The target is a bacterial RelE/ParE family toxin of a type II toxin-antitoxin system.

Target sequence: MTDRVKTLIPRQAANQDAADAVDYLVREAGLEVALRFIEAFEDACLHISTHPESGSPRFGWELDRPGLRVWPVQGFGYLAFYYVEEDFVDLWRVLHTSRDIPSSLLGYLTD

Starting antibody Fv, numbered sequentially along each chain: VH: QVQLQESGPGLVKPSETLSLTCTVSGSSLSSLAWHWVRQPPGKGLEGLGVIFKSGFILYNSALMSRVTISKDNSKSQVSLKMSSLTAADTAVYYCARILDGLRADVWGQGTTVTVSS VL: DIQMTQSPSSLSASLGDRVTISCSASQGIDKYLNWYQQKPDGTVKLLIYYADKLESGVPSRFSGSGSGTDYTLTISSLQPEDIATYYCQQYYPFPLTFGGGTKLEIK

A model of the two together, with the target as the first chain:
């Protein structure tokens, strides 16, 4: 049995979430911090791609969304929310832990 | 030796979708970031977006509704799709490798795309 | 989006001349600026990153300076191979935008 790296495909909303985080960090903390966020986000995505089953299912139960998993962006207060599909990882959102995560996810999930 | 080679259709009709590929040799596609840039005739360079190793993309906001960037690590290819073409999309299209600090250190030769009726 | 304005749009100079090219940003970019050289055959090369850092393998006659909104690229002694169009590009990450270019010719 070989571990397969699944292609991670960010949805438009997840890509926009990450882009917004970068823009915020450039303005508030400088480009060096924003570049470290990109690196940390990339590391999170690599982990999800290689170990998609390792993300916490906690928010899936709270929101009645079976299969929804979460993995943290290390060193930053962001969580990556994703589903594992047969051939890829479906990255749905990248949300700061201070946000109203249930409301943000429910608004997106009607999409 | 790192080499980037863009390829595409050359001539495309208005309203159609452009598909370009950048084939990478001598460098790991999966561990770096990649930029698509275009240059209309007689004009300057215009960035279209950067795809990072995770598949995260920073798009040019003016074009993001029409542009999709993707990659296929197994084929060592970065792709650009652009829908709803007009004559204004006539340009030379380049791909480039992005290193740390968002610097584009290696560029392809470019491929010319003409959008004409 | 951050607009980058380059001046002059074109420039002729003699071999050995000191050449200065300007780039102005529509807002402060805190030295997050690269300079690129595009040869007449279309080949593009990175010269300077972070406003004033020389890329490996680039001749020391190239230098960059600036802060805030105003940046310059300097060629201390113009050589024949420096015939090119020069572009600044800001990398405040969203979106990455280029200046309009400065076409440099030798008299």
């Amino acid at each position: 049995m070989t571990d397969r790296v699944k292609t991670l495909i960010p949805r438009q909303a997840a890509n926009q979430d990450a882009a917004d985080a970068v823009d915020y960090l450039v303005r508030e903390a400088g480009l060096e911090v924003a570049l470290r966020f990109i690196e940390a986000f990339e590391d999170a995505c690599l982990h999800i791609s290689t170990h998609p089953e390792s993300g916490s299912p906690r928010f899936g139960w709270e929101l009645d969304r079976p299969g929804l998993r979460v993995w943290p962006v290390q060193g930053f207060g962001y969580l990556a929310f994703y589903y594992v599909e047969e051939d890829f990882v479906d990255l749905w959102r990248v949300l700061h832990t201070s946000r109203d995560i249930p409301s943000s996810l429910l608004g997106y999930l009607t999409d | 030796q790192v080499q980037l080679q863009e390829s595409g259709p050359g001539l495309v009709k208005p309203s159609e979708t452009l598909s370009l590929t950048c084939t990478v040799s001598g460098s790991s596609l999966s561990s770096l970031a990649w930029h698509w840039v275009r240059q209309p005739p007689g004009k300057g360079l215009e960035g279209l977006g950067v795809i990072f190793k995770s598949g995260f993309i920073l798009y040019n906001s003016a074009l993001m509704s029409r542009v999709t960037i993707s990659k296929d690590n197994s084929k060592s290819q970065v792709s650009l799709k652009m829908s709803s073409l007009t004559a204004a999309d006539t340009a030379v299209y380049y791909c480039a490798r992005i290193l740390d600090g968002l610097r584009a250190d290696v560029w392809g030769q470019g491929t010319t795309v003409t959008v004409s009726s | 989006d951050i607009q980058m304005t380059q001046s002059p749009s074109s420039l002729s100079a003699s071999l050995g001349d000191r050449v200065t090219i300007s780039c102005s940003a529509s807002q402060g970019i805190d030295k997050y600026l690269n300079w690129y050289q595009q040869k007449p055959d279309g080949t593009v090369k990175l010269l300077i990153y972070y406003a004033d850092k020389l890329e490996s393998g680039v001749p020391s006659r190239f230098s960059g300076s600036g802060s805030g909104t105003d940046y310059t690229l300097t060629i201390s002694s113009l050589q024949p191979e420096d015939i090119a169009t020069y572009y600044c590009q800001q990398y405040y990450p969203f979106p990455l935008t280029f200046g309009g270019g400065t076409k440099l010719e030798i008299k």

All structures and binding effects here are computed rather than measured, and may be mistaken.

## Mutant 1

Heavy-chain F52K + light-chain Y32I is predicted to weaken binding sharply. In the starting design, F52 in CDR-H2 rests against target I38, and Y32 in CDR-L1 against target L31. The mutant cannot be placed reliably, but removing two rings from hydrophobic contacts, one in favor of a charge, plausibly explains the loss. The starting design remains the current lead.

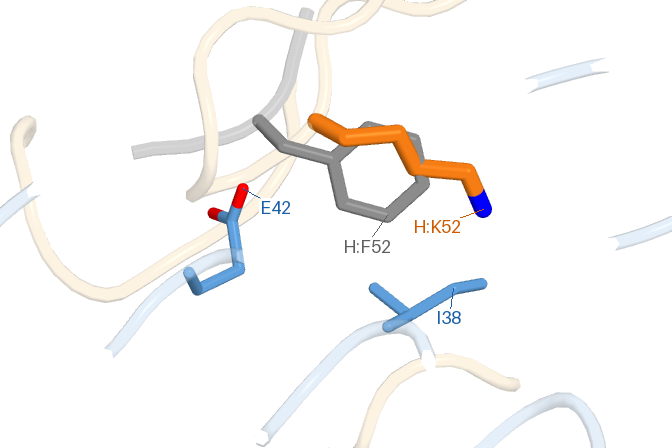
Heavy-chain F52K overlaid on the earlier pose near target I38 and E42, with the old side chain gray, the new one orange and target residues blue. Each close-up shows one of several predicted models, with close polar atoms joined by dashes; the text goes by what most predictions agree on, which may be fewer bonds.

## Mutant 2

Light-chain Y91S + Y92N is predicted to strengthen binding greatly. In CDR-L3, Y91 lay against target L31, which S91 only grazes, while position 92 moves its contact from target V26 to L31. Smaller side chains may let the loop settle more comfortably, though the contacts alone do not explain so large a gain. This becomes the current lead.

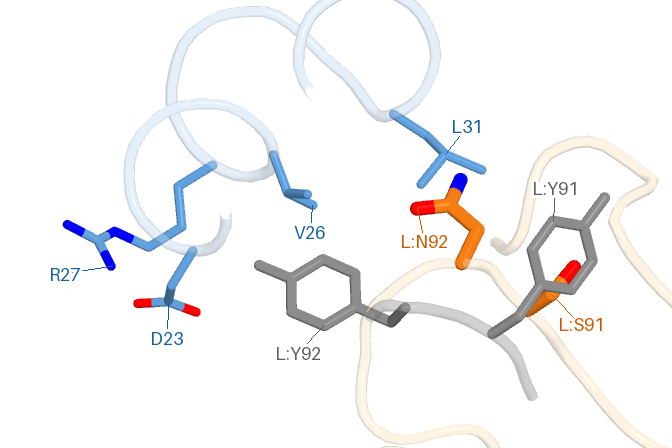
Light-chain Y91S + Y92N with target D23, V26, R27 and L31.

## Mutant 3

Heavy-chain L58S + light-chain S91P is predicted to destabilize the complex severely. L58 touched target A19 and S91 skimmed target L31; no dependable pose emerges for their replacements. Serine offers less hydrophobic surface and proline could distort CDR-L3. Neither edit is kept.

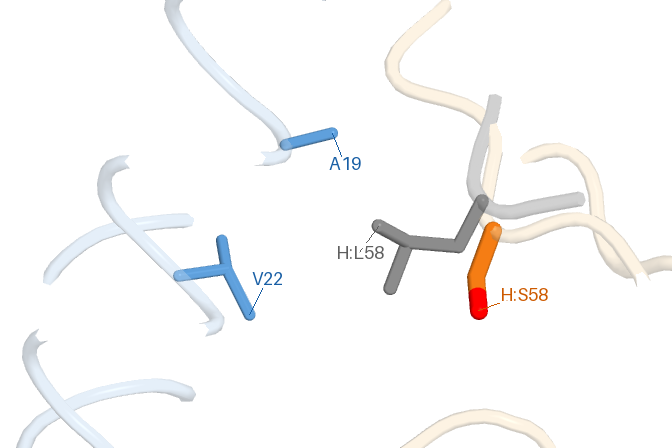
Heavy-chain L58S superimposed on the earlier pose beside target A19 and V22.

## Mutant 4

Heavy-chain K53R + light-chain S91G leaves predicted binding essentially unchanged. R53 retains the lysine's packing and backbone hydrogen bond with target E42 and adds salt bridges to target E42 and D43. G91, like serine, hardly reaches target L31. Heavy-chain S54 and F56 lose packing against target E42 and I38, respectively, perhaps offsetting the new charge pairs. The current lead stays.

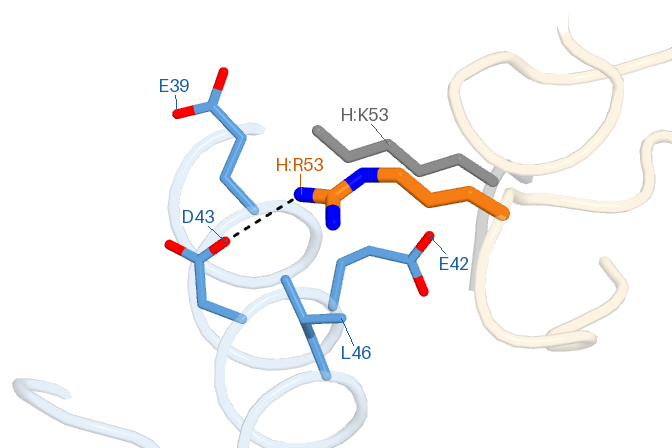
Heavy-chain K53R with target E39, E42, D43 and L46.

## Mutant 5

Heavy-chain F52W + I57V is predicted to stabilize the complex. W52 sits against target I38 as phenylalanine did, and V57 preserves the backbone hydrogen bond to target N15. The larger ring may cover I38 better, but the partners are unchanged and neither edit can be credited alone. Both are carried forward.

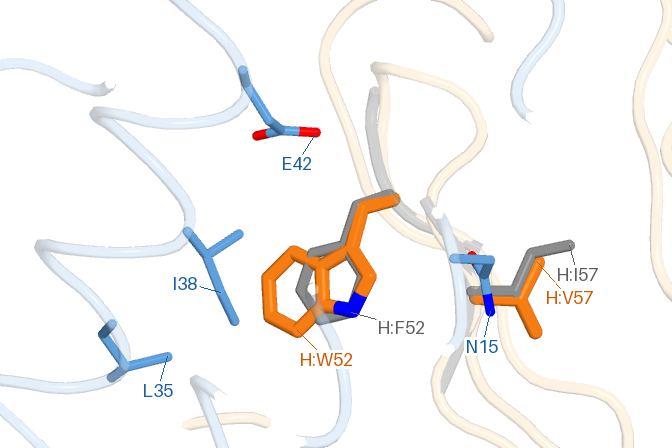
Heavy-chain F52W + I57V with target N15, L35, I38 and E42.

## Mutant 6

For heavy-chain S54R + G101T, the prediction is weaker binding. R54 keeps a backbone hydrogen bond to target E42, reaches target L46 and forms a salt bridge with target D43, but loses serine's side-chain hydrogen bond to E42. Heavy-chain G55 and F56 gain backbone bonds to E42 while F56 leaves target N15 and A19, suggesting that the long arginine shifts CDR-H2. Position 101 in CDR-H3 makes no lasting contact either way. The pair is dropped.

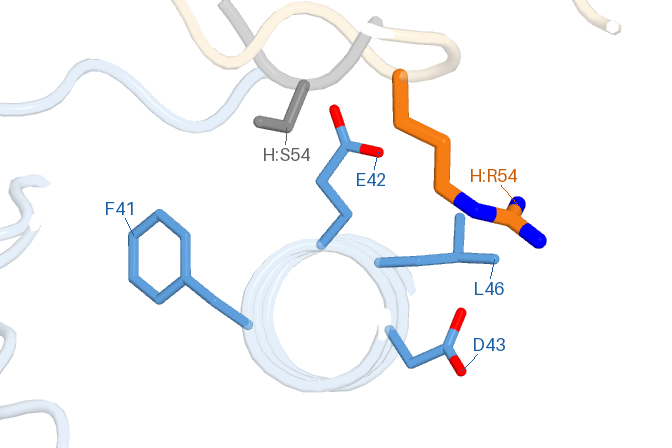
Heavy-chain S54R with target F41, E42, D43 and L46.

## Mutant 7

Heavy-chain F56W + I98L is predicted to strengthen binding. F56 spread across target N15, A18, A19, V22, I38 and F41. W56 concentrates on A18, I38 and F41 and hydrogen bonds to target E42, which phenylalanine's ring cannot do. Light-chain F94 also gains target I38, while heavy-chain L58 releases A19. Position 98 has no persistent target contact, so tryptophan is the likelier cause, although an indirect effect of L98 is possible. This mutant is now the current lead.

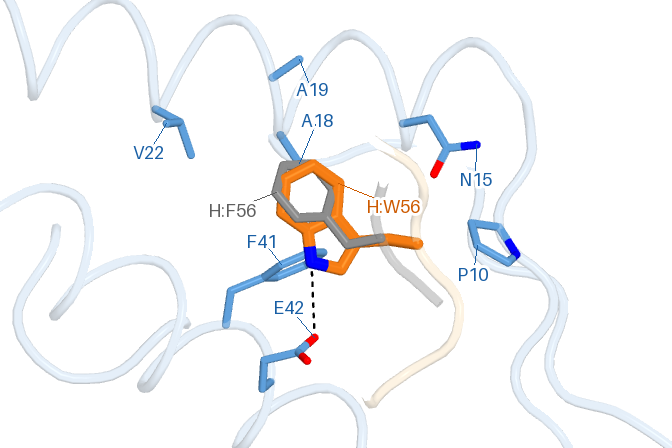
Heavy-chain F56W with target P10, N15, A18, A19, V22, F41 and E42.

## Mutant 8

Heavy-chain G55V + light-chain F94Y is predicted to destabilize the complex. Glycine only brushed target P10, whereas V55 contacts target L8, P10 and C45. In CDR-L3, Y94 holds target V22 and L35 but gives up phenylalanine's contacts with L31 and I38. Heavy-chain W56 gains contact with target N15, but it and heavy-chain S54 lose their side-chain hydrogen bonds to target E42. These losses apparently outweigh the added packing, and the current lead stands.

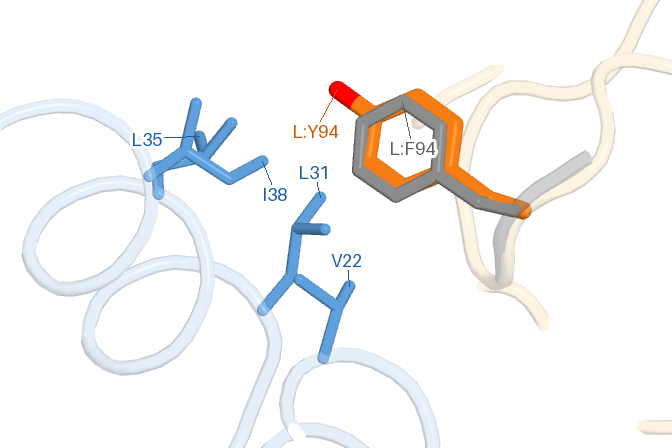
Light-chain F94Y with target V22, L31, L35 and I38.

## Mutant 9

A large drop in binding is predicted for heavy-chain W56F + light-chain N92Y, which restores two starting residues. The pose becomes uncertain. Phenylalanine lacks the ring NH with which W56 can bond to target E42, and tyrosine may fit poorly where N92 met target L31. Both reversions are discarded.

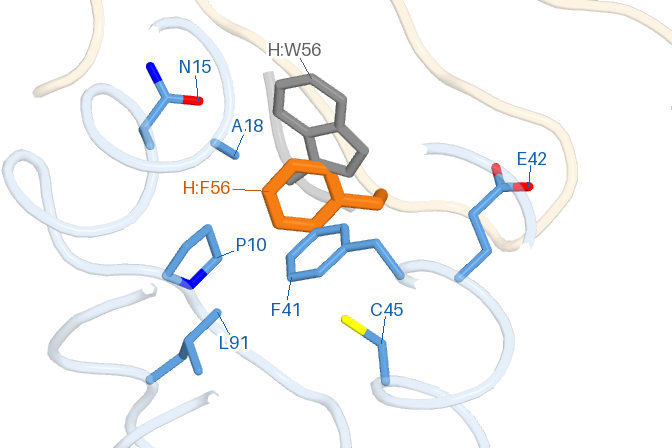
Heavy-chain W56F with target P10, N15, A18, F41, E42, C45 and L91.

## Mutant 10

Heavy-chain S54H + V57H is predicted to weaken binding substantially. H54 lies against target C45 and L46 but loses both of serine's hydrogen bonds to target E42. H57 keeps the backbone bond to target N15 and adds packing and a side-chain bond there. Heavy-chain W56 also engages N15 and loses its E42 bond, while light-chain F94 leaves target L31. Extra contact with N15 seems a poor exchange for the E42 bonds. Neither histidine is retained.

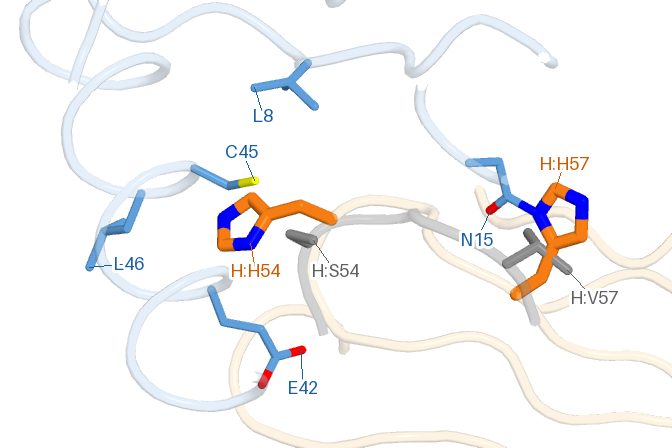
Heavy-chain S54H + V57H with target L8, N15, E42, C45 and L46.

## Mutant 11

With heavy-chain W56K + D100M, the complex is predicted to be far less stable. No trustworthy pose is found. Lysine would bring a charge to target A18, I38 and F41 in place of a broad ring, which is probably more disruptive than replacing D100, a CDR-H3 residue that scarcely meets target L35. The current lead is unchanged.

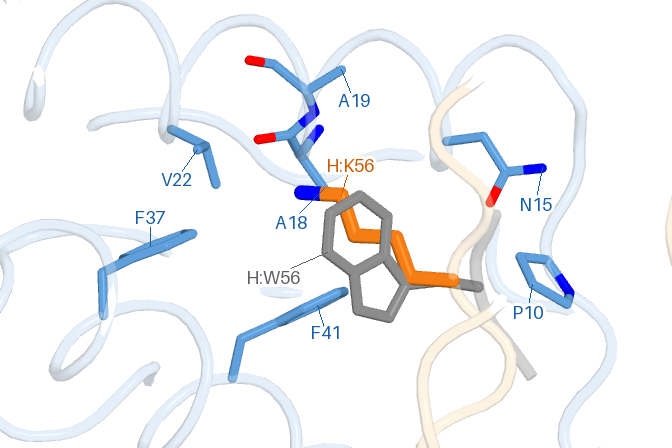
Heavy-chain W56K overlaid on the earlier pose among target P10, N15, A18, A19, V22, F37 and F41.

## Mutant 12

Heavy-chain S54R + W56F is predicted to destabilize the complex greatly. R54 again pairs with target D43 and touches L46. F56 keeps target A18 and F41 but loses I38. Heavy-chain G55 and F56 form backbone bonds to target E42, while the side-chain bonds from positions 54 and 56 and the backbone bond from heavy-chain K53 disappear. The resemblance to mutant 6 suggests the same unfavorable loop shift. These edits are not adopted.

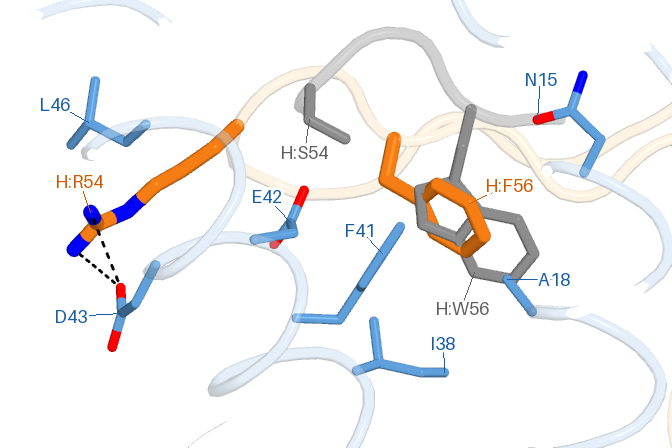
Heavy-chain S54R + W56F with target N15, A18, I38, F41, E42, D43 and L46.

## Mutant 13

Heavy-chain S54D + light-chain Y32R is predicted to weaken binding severely. The binder's position is unresolved, but both edits look chemically mismatched. Aspartate would put a negative charge where serine bonded to the acidic target E42, and arginine would replace the ring against target L31 with a charged chain. The current lead holds.

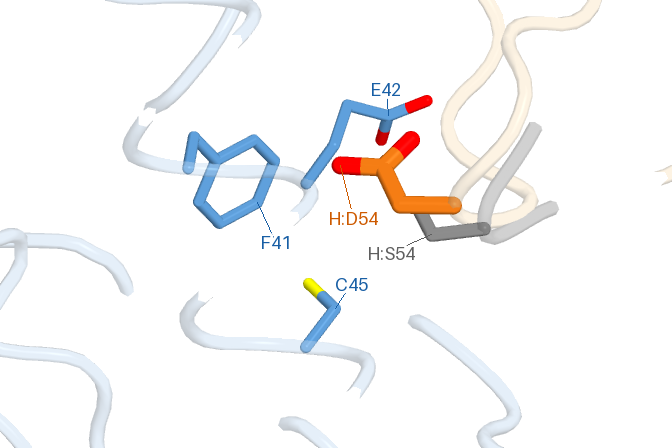
Heavy-chain S54D superimposed on the earlier pose near target F41, E42 and C45.

## Mutant 14

Light-chain S91N + N92D brings a steep predicted loss of stability to the complex. N91 loses serine's faint contact with target L31, and D92 meets that leucine as asparagine did, now with a charge. Light-chain Y32 gains target L35, but light-chain F94 trades L31 and L35 for target A19, and heavy-chain W56 loses its bond to target E42. Modest changes in CDR-L3 thus appear to unsettle both chains' contacts. The mutant is set aside.

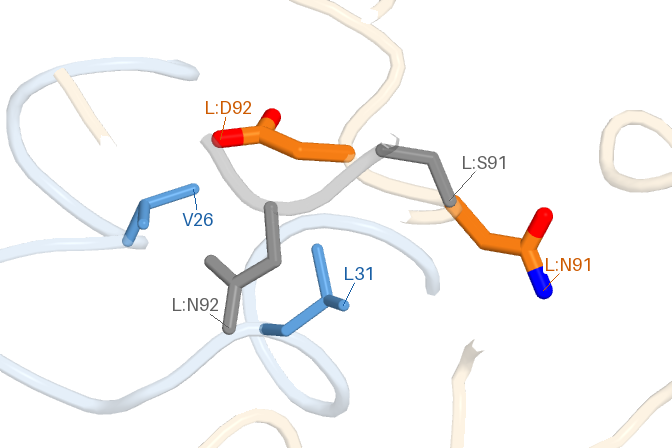
Light-chain S91N + N92D with target V26 and L31.

## Mutant 15

Heavy-chain V57S + L102W is predicted to weaken binding by a wide margin. S57 keeps the backbone bond to target N15 and adds one from its side chain. In CDR-H3, L102 rested on target L35, but W102 only skims L31 and L35. Light-chain F94 loses target L31, L35 and I38, suggesting that the bulky tryptophan disrupts packing over this patch. Neither edit is carried forward.

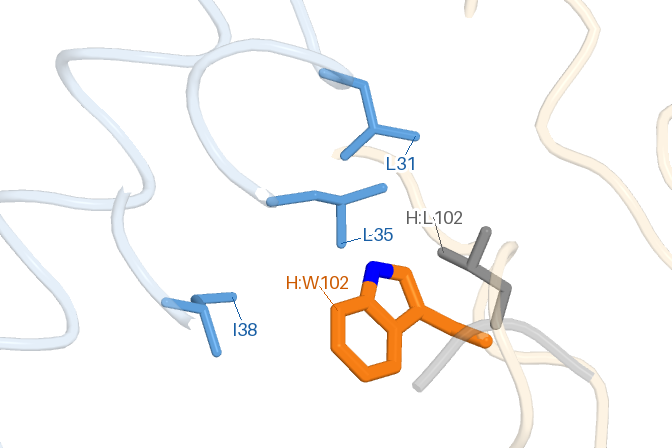
Heavy-chain L102W with target L31, L35 and I38.

## Final design and target preferences

The best design is mutant 7, with heavy-chain F52W + F56W + I57V + I98L and light-chain Y91S + Y92N. It has a confidently modelled interface and is predicted to bind much more strongly than the starting design.

Final sequence: VH: QVQLQESGPGLVKPSETLSLTCTVSGSSLSSLAWHWVRQPPGKGLEGLGVIWKSGWVLYNSALMSRVTISKDNSKSQVSLKMSSLTAADTAVYYCARLLDGLRADVWGQGTTVTVSS VL: DIQMTQSPSSLSASLGDRVTISCSASQGIDKYLNWYQQKPDGTVKLLIYYADKLESGVPSRFSGSGSGTDYTLTISSLQPEDIATYYCQQSNPFPLTFGGGTKLEIK

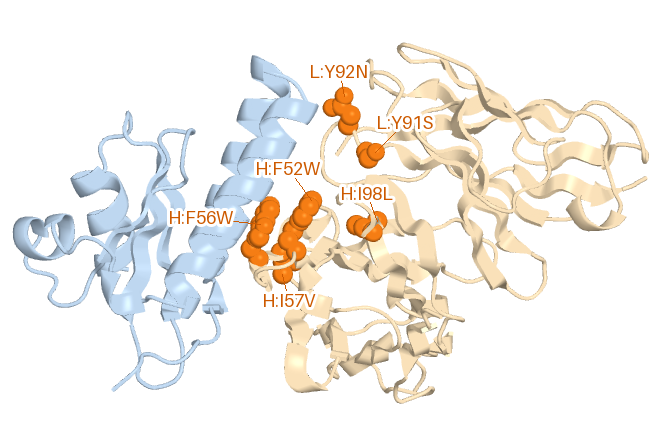
The final complex, with the target pale blue, the binder pale orange and side chains that differ from the start as orange spheres.

The predictions favor hydrophobic cover for the target's helical surface: heavy-chain W52 on I38, heavy-chain W56 on A18, I38 and F41, heavy-chain L102 on L35, light-chain Y32 on L31, and light-chain F94 across V22, L31, L35 and I38. Target E42 is the polar anchor, bonded by the backbone of heavy-chain K53 and S54 and by the side chains of heavy-chain S54 and W56. Heavy-chain V57 holds target N15 through its backbone, and small, neutral residues suit light-chain 91 and 92.

Because edits come in pairs, individual preferences remain inferences. The predictions argue against charges facing the hydrophobic surface, larger or acidic residues at heavy-chain 54, extra bulk at heavy-chain 102, and changes that displace light-chain F94. They favor preserving the E42 hydrogen bonds over adding salt bridges to target D43 or further contacts with target N15.